Side-chain substitutions in a minibinder against PqqD

The surface covered by the binder consisted of a group of β-strands and the adjoining helices of coenzyme PQQ synthesis protein D (PqqD) from Cyanobacteriota. Every effect described here rests on computed structures and computed assessments of their interfaces, not on measurement.

Target sequence: MSLTTTISTNTTVVATPEQVSSDLAGESVILNLKTGMYFGLNEVGASIWNLLQQPRSVKDICDQILDQYEVESDQCEQDVLRLLNELVESDLIEIKDVATA

Starting sequence of the 94-residue binder: SKKEYLEKGLKLFLKIAKALSEFKDLYEKSEYDGGEVVIEEDDLIVKKIYDKENNLYIIEIYIKGEEEVHIFEIPKDKDGLIYRIKFYKHPINQ

Folding the sequences together gives this model.
Amino acid sequence: MSLTTTISTNTTVVATPEQVSSDLAGESVILNLKTGMYFGLNEVGASIWNLLQQPRSVKDICDQILDQYEVESDQCEQDVLRLLNELVESDLIEIKDVATA
Amino acid sequence: SKKEYLEKGLKLFLKIAKALSEFKDLYEKSEYDGGEVVIEEDDLIVKKIYDKENNLYIIEIYIKGEEEVHIFEIPKDKDGLIYRIKFYKHPINQ
């Protein structure tokens, strides 16, 4: 049995304070201070990560990424959700209560 | 401390990633010859080795005056926007 966390477009997420990250020519490197694990992010992943330095809804993240990049909305949502799930699994982001409308 | 060592790893990675970017063409050629690239940067000697069996780049960092080698393992194939990097050390004379 495992706990299941569901991230939807209305979910609000934010980077955990228990990390240190730095920019590397448009990419990012993250050190999780709690687990001791290091992660790399490509250019698009780094852009999403930078937004997460403040609480953001998934929808807001997608809207801002679509404004910056020439990608289709379905692909953008898939990529954002995939990254956010990986960040949750890696203990790098925190899920806040779902906001109403 | 553990925190100090982890932060040292982040600083080493950032410094080395810049150097490796500057030698990309040389690195790609060395993969045909066994995958080793050796770079000297300040007081560091950096070896980048392709581990074909595990599909990893192994980056060994030798710091002048230190008795341990610091190692990064980075996946060659980065499927997705995020990838895991391993960082550890062991004595040079093993």

The binder's first helix lay across the target's strands, near Val20, Leu24 and Val29. Its fifth strand and the preceding loop, over residues 81 to 85, formed backbone hydrogen bonds with target Tyr38, Gly40 and Asn42. Each step made substitutions in the reference, the best binder so far, and was compared with it. Because substitutions came in groups, explanations of individual effects are inferences.

The first step changed phenylalanine 13 to tyrosine, leucine 81 to valine and isoleucine 82 to lysine, and gave a large predicted loss. No reliable complex was modelled. Binder Ile82 had lain against target Phe39, Leu41, Leu83 and Glu86, a mostly nonpolar site that may have been unsuited to a charge.

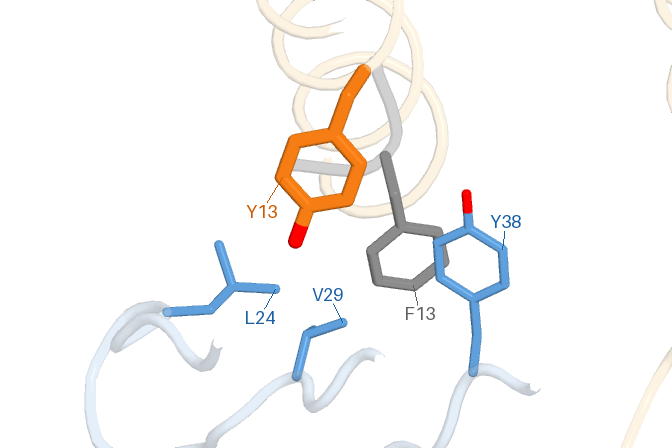
Phenylalanine 13 to tyrosine, overlaid on the reference pose near target Leu24, Val29 and Tyr38, with the old side chain gray, the new one orange and target residues blue. These views use one predicted model apiece and draw its polar contacts as dashes; only those that persist from model to model count as bonds in the text.

Phenylalanine 13 to tyrosine, leucine 14 to alanine and arginine 84 to tryptophan produced a predicted loss. The binder shifted, and its Tyr13 added target Leu24 and Gly40 to the existing contact with Val29. However, the short alanine gave up target Ser22 and Leu24, while the bulky tryptophan left target Met37 and Phe39 for helical Arg82, Leu83 and Glu86.

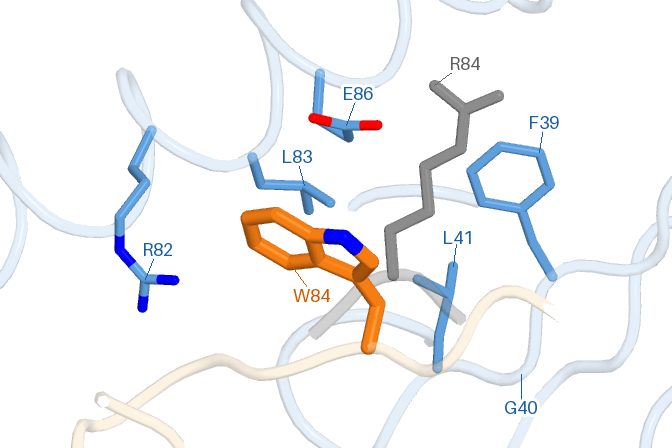
Arginine 84 to tryptophan, with target Phe39, Arg82, Leu83 and Glu86.

A large predicted loss followed leucine 10 to asparagine, tyrosine 83 to phenylalanine and phenylalanine 87 to leucine. The variant had no dependable placement. Asparagine put a polar amide where leucine had covered target Val20 and Val29, and position 87 lost the ring that had met target Tyr38; either could have contributed.

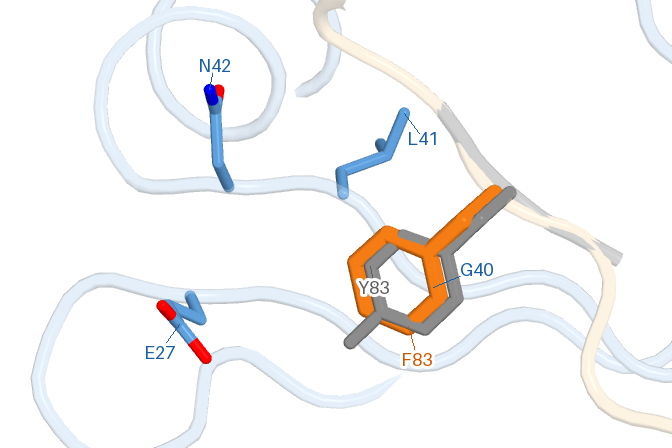
Tyrosine 83 to phenylalanine, with target Glu27, Gly40, Leu41 and Asn42.

Changing alanine 17 to lysine, leucine 81 to asparagine and isoleucine 82 to proline brought a large predicted loss, with no trustworthy pose. Polar groups replaced nonpolar ones that had faced target Leu24, Val44 and Leu83. Proline also restricts the backbone and may have distorted the strand that paired with the target.

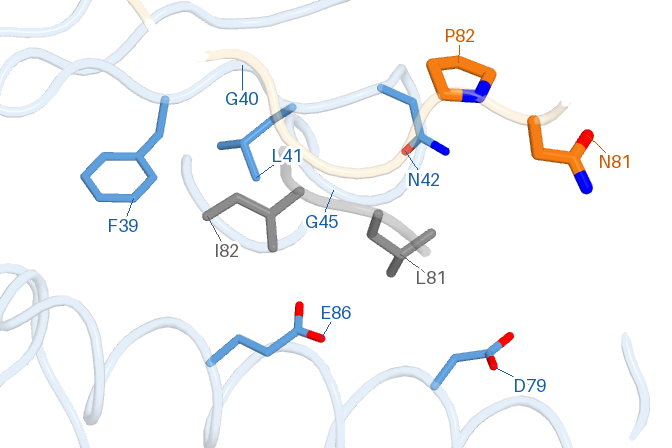
Isoleucine 82 to proline and leucine 81 to asparagine, overlaid near target Phe39, Leu41 and Asn42.

Glycine 9 to glutamine, isoleucine 82 to phenylalanine and arginine 84 to glutamate yielded a predicted gain, and this variant became the reference. Binder Phe82 kept the isoleucine's partners and extended to target Leu87, Ser90 and Leu92, suggesting that the ring filled the hydrophobic pocket more completely. The glutamate still lay on target Met37 and Phe39, and position 9 still only grazed target Tyr38, which binder Phe72 now also contacted.

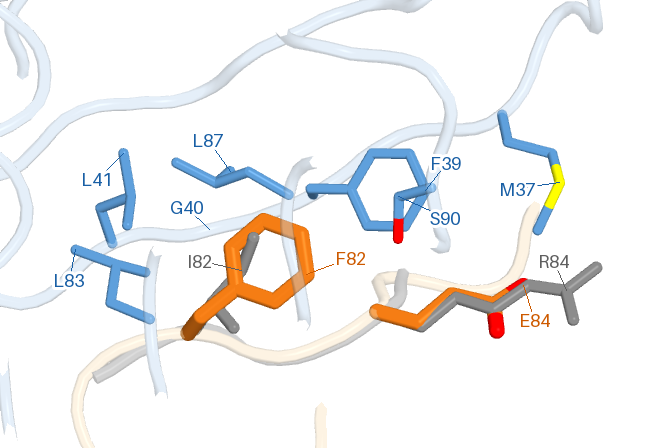
Isoleucine 82 to phenylalanine and arginine 84 to glutamate, with target Met37, Phe39, Leu41, Leu87 and Ser90.

Lysine 3 to serine, phenylalanine 72 to valine and phenylalanine 82 to threonine caused a large predicted loss. The model offered no secure arrangement to inspect. All the substitutions shortened side chains that had touched the target, at Leu33, Tyr38 and the Phe39 pocket respectively.

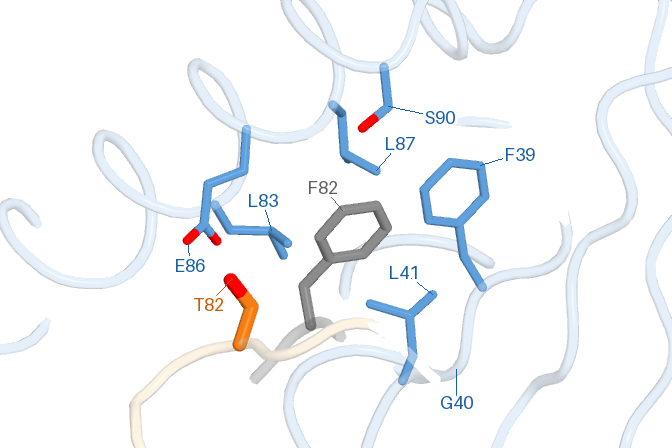
Phenylalanine 82 to threonine, overlaid among target Phe39, Leu41, Leu83 and Leu87.

With lysine 15 to leucine, isoleucine 16 to valine and alanine 17 to valine came a predicted gain, and all were carried forward. Binder Val16 met target Tyr38, whereas the isoleucine had had no stable partner. Binder Val17 rested on target Ser22, where alanine had only brushed Leu24, and binder Phe13 gained target Leu31. Position 15 stayed out of contact, so the helix probably benefited from closer seating of its target-facing side.

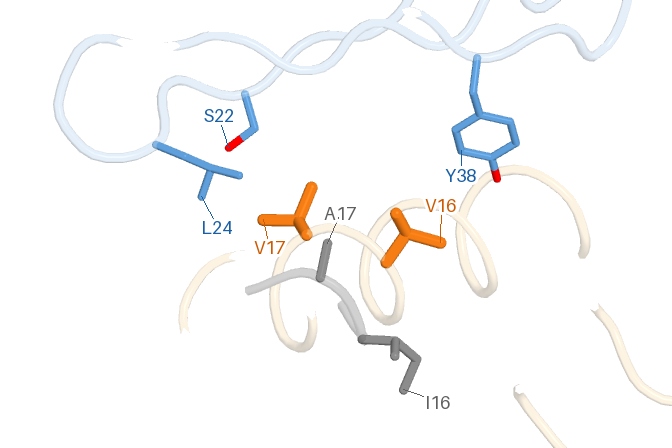
Alanine 17 to valine and isoleucine 16 to valine, with target Ser22, Leu24 and Tyr38.

The combination of valine 16 to alanine, lysine 24 to glutamate and leucine 81 to phenylalanine led to a large predicted loss. The new ring kept the leucine's contacts and added target Asp79. The helix, however, loosened: alanine no longer reached target Tyr38, position 24 left target Ala25, and binder Phe13 lost target Ser22.

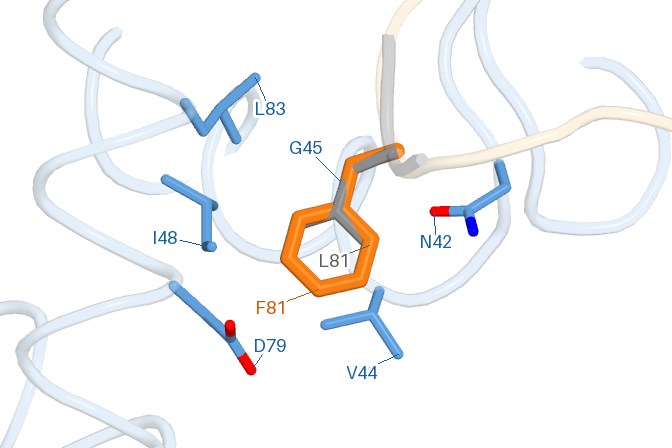
Leucine 81 to phenylalanine, with target Asn42, Val44, Asp79 and Leu83.

For leucine 10 to phenylalanine, leucine 20 to tyrosine and phenylalanine 82 to aspartate, the predicted loss was large. In a shifted pose, binder Phe10 added target Leu31 and binder Tyr20 hydrogen-bonded to target Glu27. But the aspartate abandoned the pocket, as might be expected of a carboxylate that is costly to bury, and binder Leu81 lost its backbone bond to target Asn42.

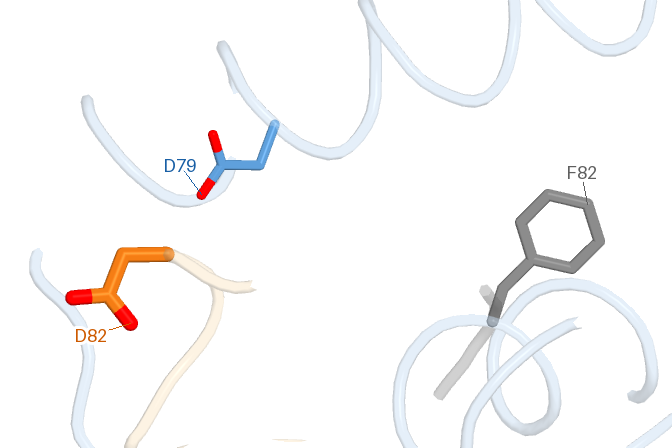
Phenylalanine 82 to aspartate, with target Asp79.

Leucine 20 to phenylalanine, glycine 80 to threonine and tyrosine 83 to aspartate resulted in a large predicted loss. Binder Asp83 kept the backbone bond to target Gly40 but not the tyrosine's packing against Gly40 and Leu41, and binder Phe20 lost target Val29. New polar links, from binder Thr80 to target Asn42 and binder Lys78 to target Glu27, apparently did not compensate.

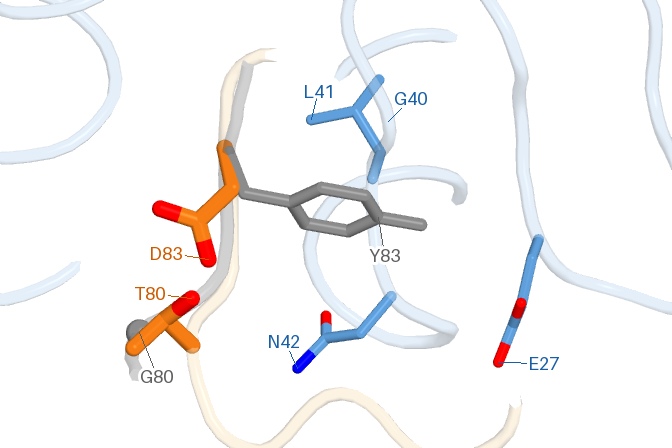
Tyrosine 83 to aspartate and glycine 80 to threonine, with target Glu27, Gly40, Leu41 and Asn42.

Substituting phenylalanine 13 to isoleucine, leucine 81 to histidine and phenylalanine 82 to serine gave a large predicted loss. The isoleucine retained the ring's partners, and the histidine added a hydrogen bond to target Asn42. Serine bonded to target Glu86 but left the pocket unfilled, a plausible cause alongside binder Val16's separation from target Tyr38.

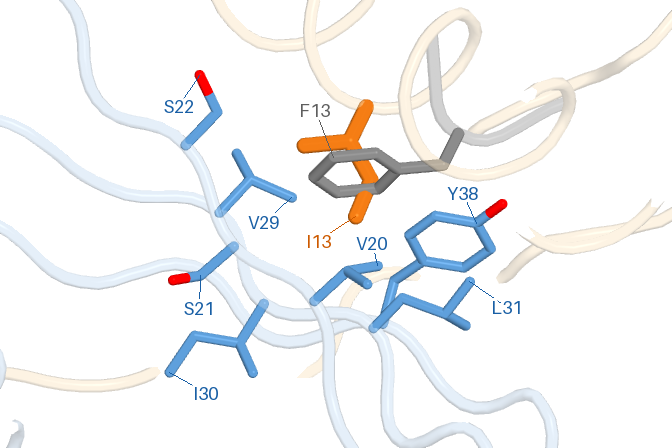
Phenylalanine 13 to isoleucine, with target Val20, Ser22, Val29, Leu31 and Tyr38.

A predicted loss accompanied lysine 24 to glycine, leucine 81 to glutamate and phenylalanine 82 to alanine. The pose moved, and the alanine only skimmed the pocket. Binder Glu81 preserved the backbone bond to target Asn42 but packed only against target Val44, suggesting that strand pairing could not substitute for nonpolar burial.

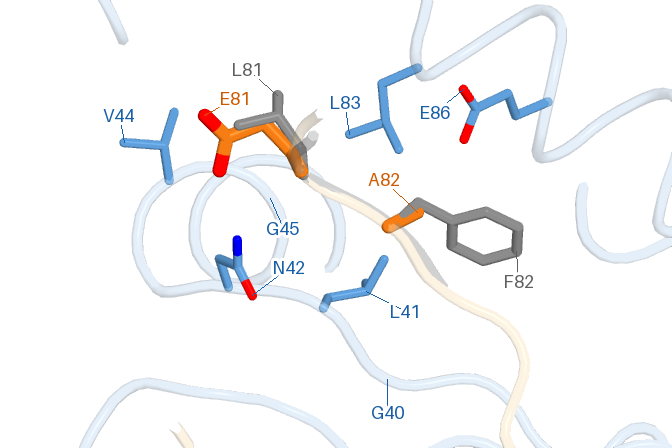
Leucine 81 to glutamate and phenylalanine 82 to alanine, with target Leu41, Asn42, Val44 and Leu83.

Phenylalanine 13 to leucine, phenylalanine 82 to asparagine and isoleucine 85 to threonine incurred a large predicted loss. No credible complex emerged. Smaller or more polar side chains had replaced those covering target Val29, Tyr38 and Phe39, probably weakening the helix and strand contacts together.

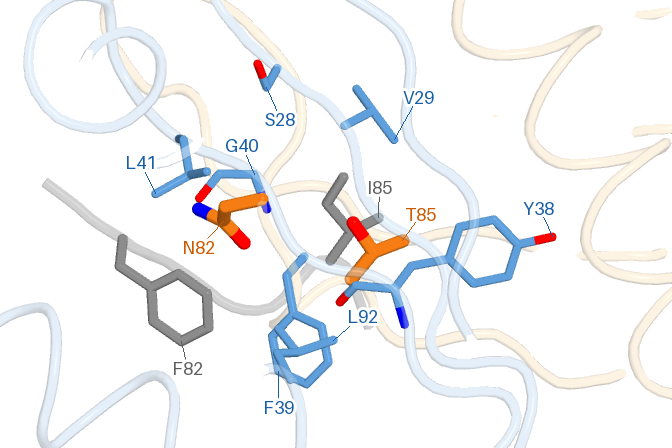
Phenylalanine 82 to asparagine and isoleucine 85 to threonine, overlaid near target Val29, Tyr38, Phe39 and Leu41.

The step combining leucine 12 to valine, phenylalanine 82 to methionine and glutamate 84 to leucine showed a predicted loss. Binder Met82 moved toward target Val44, Ile48 and Val80, while binder Leu84 took over part of the ring's former site. Target Asn42 now paired with the backbone of binder residue 83 instead of 81, suggesting that the strand had slipped into a less favorable register.

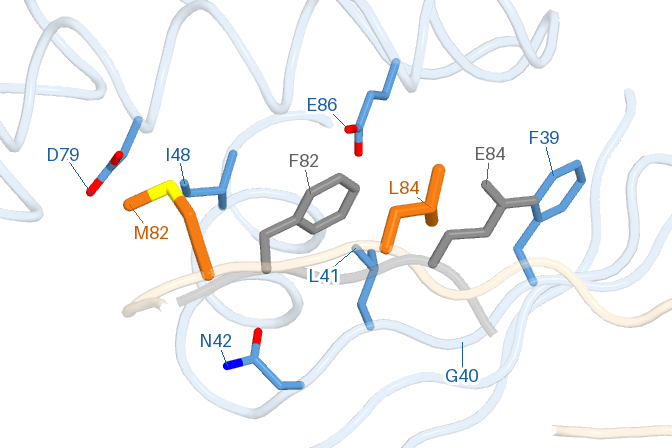
Phenylalanine 82 to methionine and glutamate 84 to leucine, with target Phe39, Leu41, Asn42 and Ile48.

Serine 21 to alanine, valine 38 to isoleucine and isoleucine 85 to histidine gave a predicted gain and formed the new reference. Binder His85 kept the backbone bond to target Tyr38 and the packing against Tyr38 and Phe39, but lost Val29. Binder Ala21, like the serine, scarcely touched target Leu24, and binder Ile38 had no lasting contact. The contacts did not explain the gain, although alanine generally stabilizes helices better than serine.

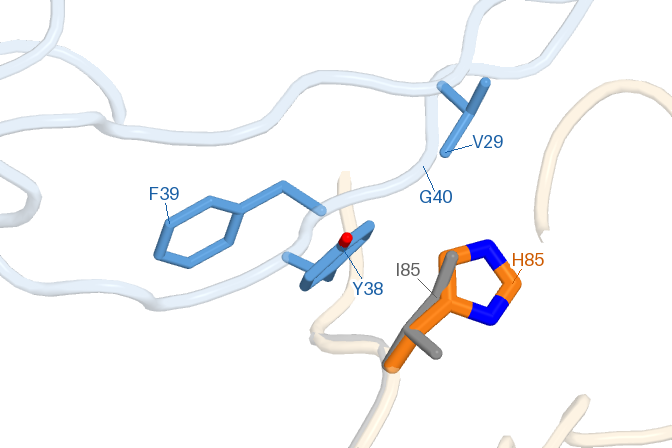
Isoleucine 85 to histidine, with target Val29, Tyr38, Phe39 and Gly40.

Asparagine 55 to aspartate, glycine 80 to serine and histidine 85 to isoleucine produced a predicted loss. The restored isoleucine made the same contacts as histidine, and position 55 remained off the interface. Binder Ser80 formed a backbone hydrogen bond to target Asn42 while binder Leu81 stopped packing there, as had happened with threonine at 80. The loop may therefore have benefited from glycine's flexibility.

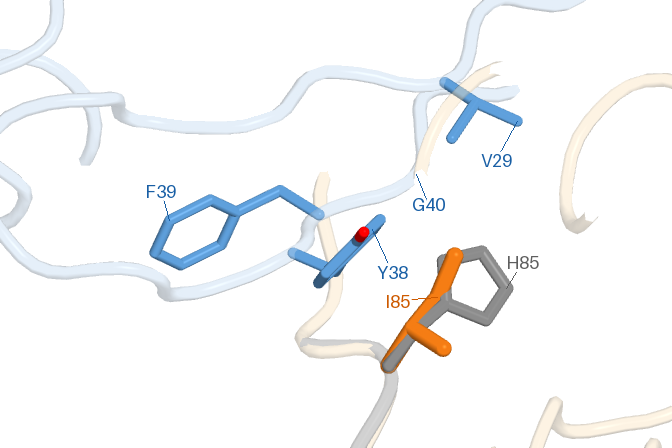
Histidine 85 to isoleucine, with target Val29, Tyr38, Phe39 and Gly40.

After phenylalanine 23 to leucine, asparagine 55 to aspartate and phenylalanine 87 to alanine, there was a large predicted loss. Binder Ala87 still touched target Tyr38, and the other positions had no persistent contact before or after. The contacts left this unexplained, though removing aromatic rings may have disturbed the binder's own packing.

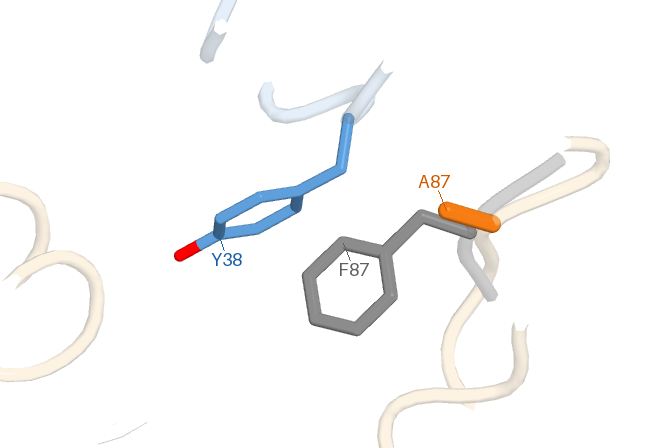
Phenylalanine 87 to alanine, with target Tyr38.

Leucine 6 to glutamine, phenylalanine 82 to methionine and tyrosine 83 to arginine led to a large predicted loss. The glutamine kept little of the leucine's contact with target Leu33. Methionine again left the pocket for target Val44, Ile48 and Val80, and binder Arg83 paired with target Asn42 instead of Gly40, consistent with another slip in register.

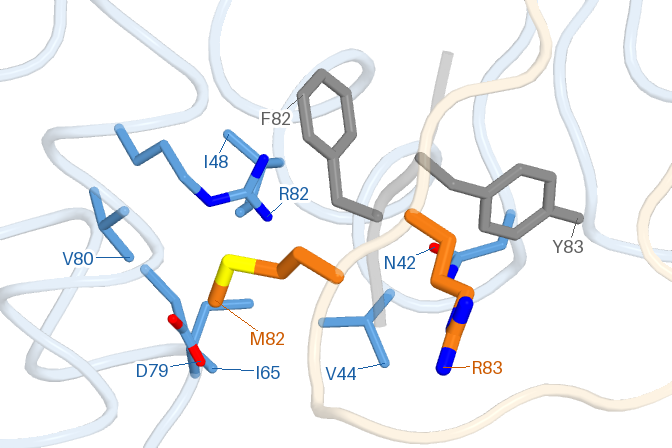
Phenylalanine 82 to methionine and tyrosine 83 to arginine, with target Asn42, Val44, Ile48 and Val80.

The best design overall was the reference formed at the fifteenth step. It carried Gln9, Leu15, Val16, Val17, Ala21, Ile38, Phe82, Glu84 and His85, and showed a large predicted gain over the start, with a confidently modelled interface.

Final sequence: SKKEYLEKQLKLFLLVVKALAEFKDLYEKSEYDGGEVIIEEDDLIVKKIYDKENNLYIIEIYIKGEEEVHIFEIPKDKDGLFYEHKFYKHPINQ

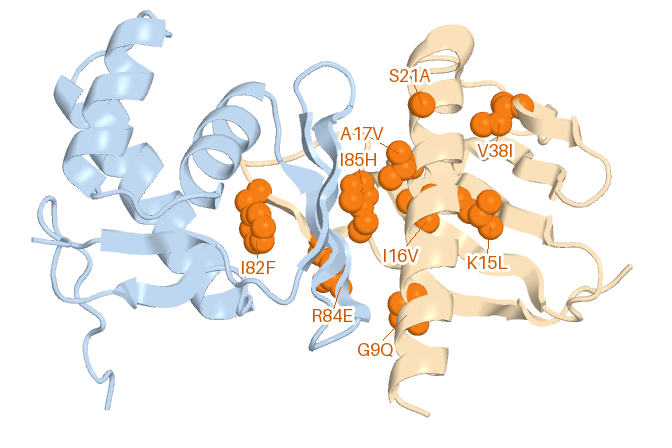
The final complex, with the target pale blue, the binder pale orange and side chains differing from the start as orange spheres.

Taken together, the predictions favored a binder whose residues 81, 83 and 85 paired through their backbones with target Asn42, Gly40 and Tyr38. The clearest side-chain preference was for phenylalanine at binder position 82, in the pocket lined by target Phe39, Leu41, Leu83, Leu87 and Leu92. Around it they favored binder Gly80, Leu81 against target Val44, Tyr83 over target Gly40 and Leu41, and Glu84 and His85 along target Phe39. On the helix, they favored nonpolar side chains at binder positions 6, 10, 13, 16, 17 and 20, with Phe13 spanning the target's strands and valines at 16 and 17. Binder Phe72 and Phe87 completed the cover of target Tyr38.

Although no substitution was tested alone, the predictions argued against small, polar or charged residues at binder position 82, against methionine there, which accompanied a slipped strand, and against trading nonpolar packing for additional hydrogen bonds.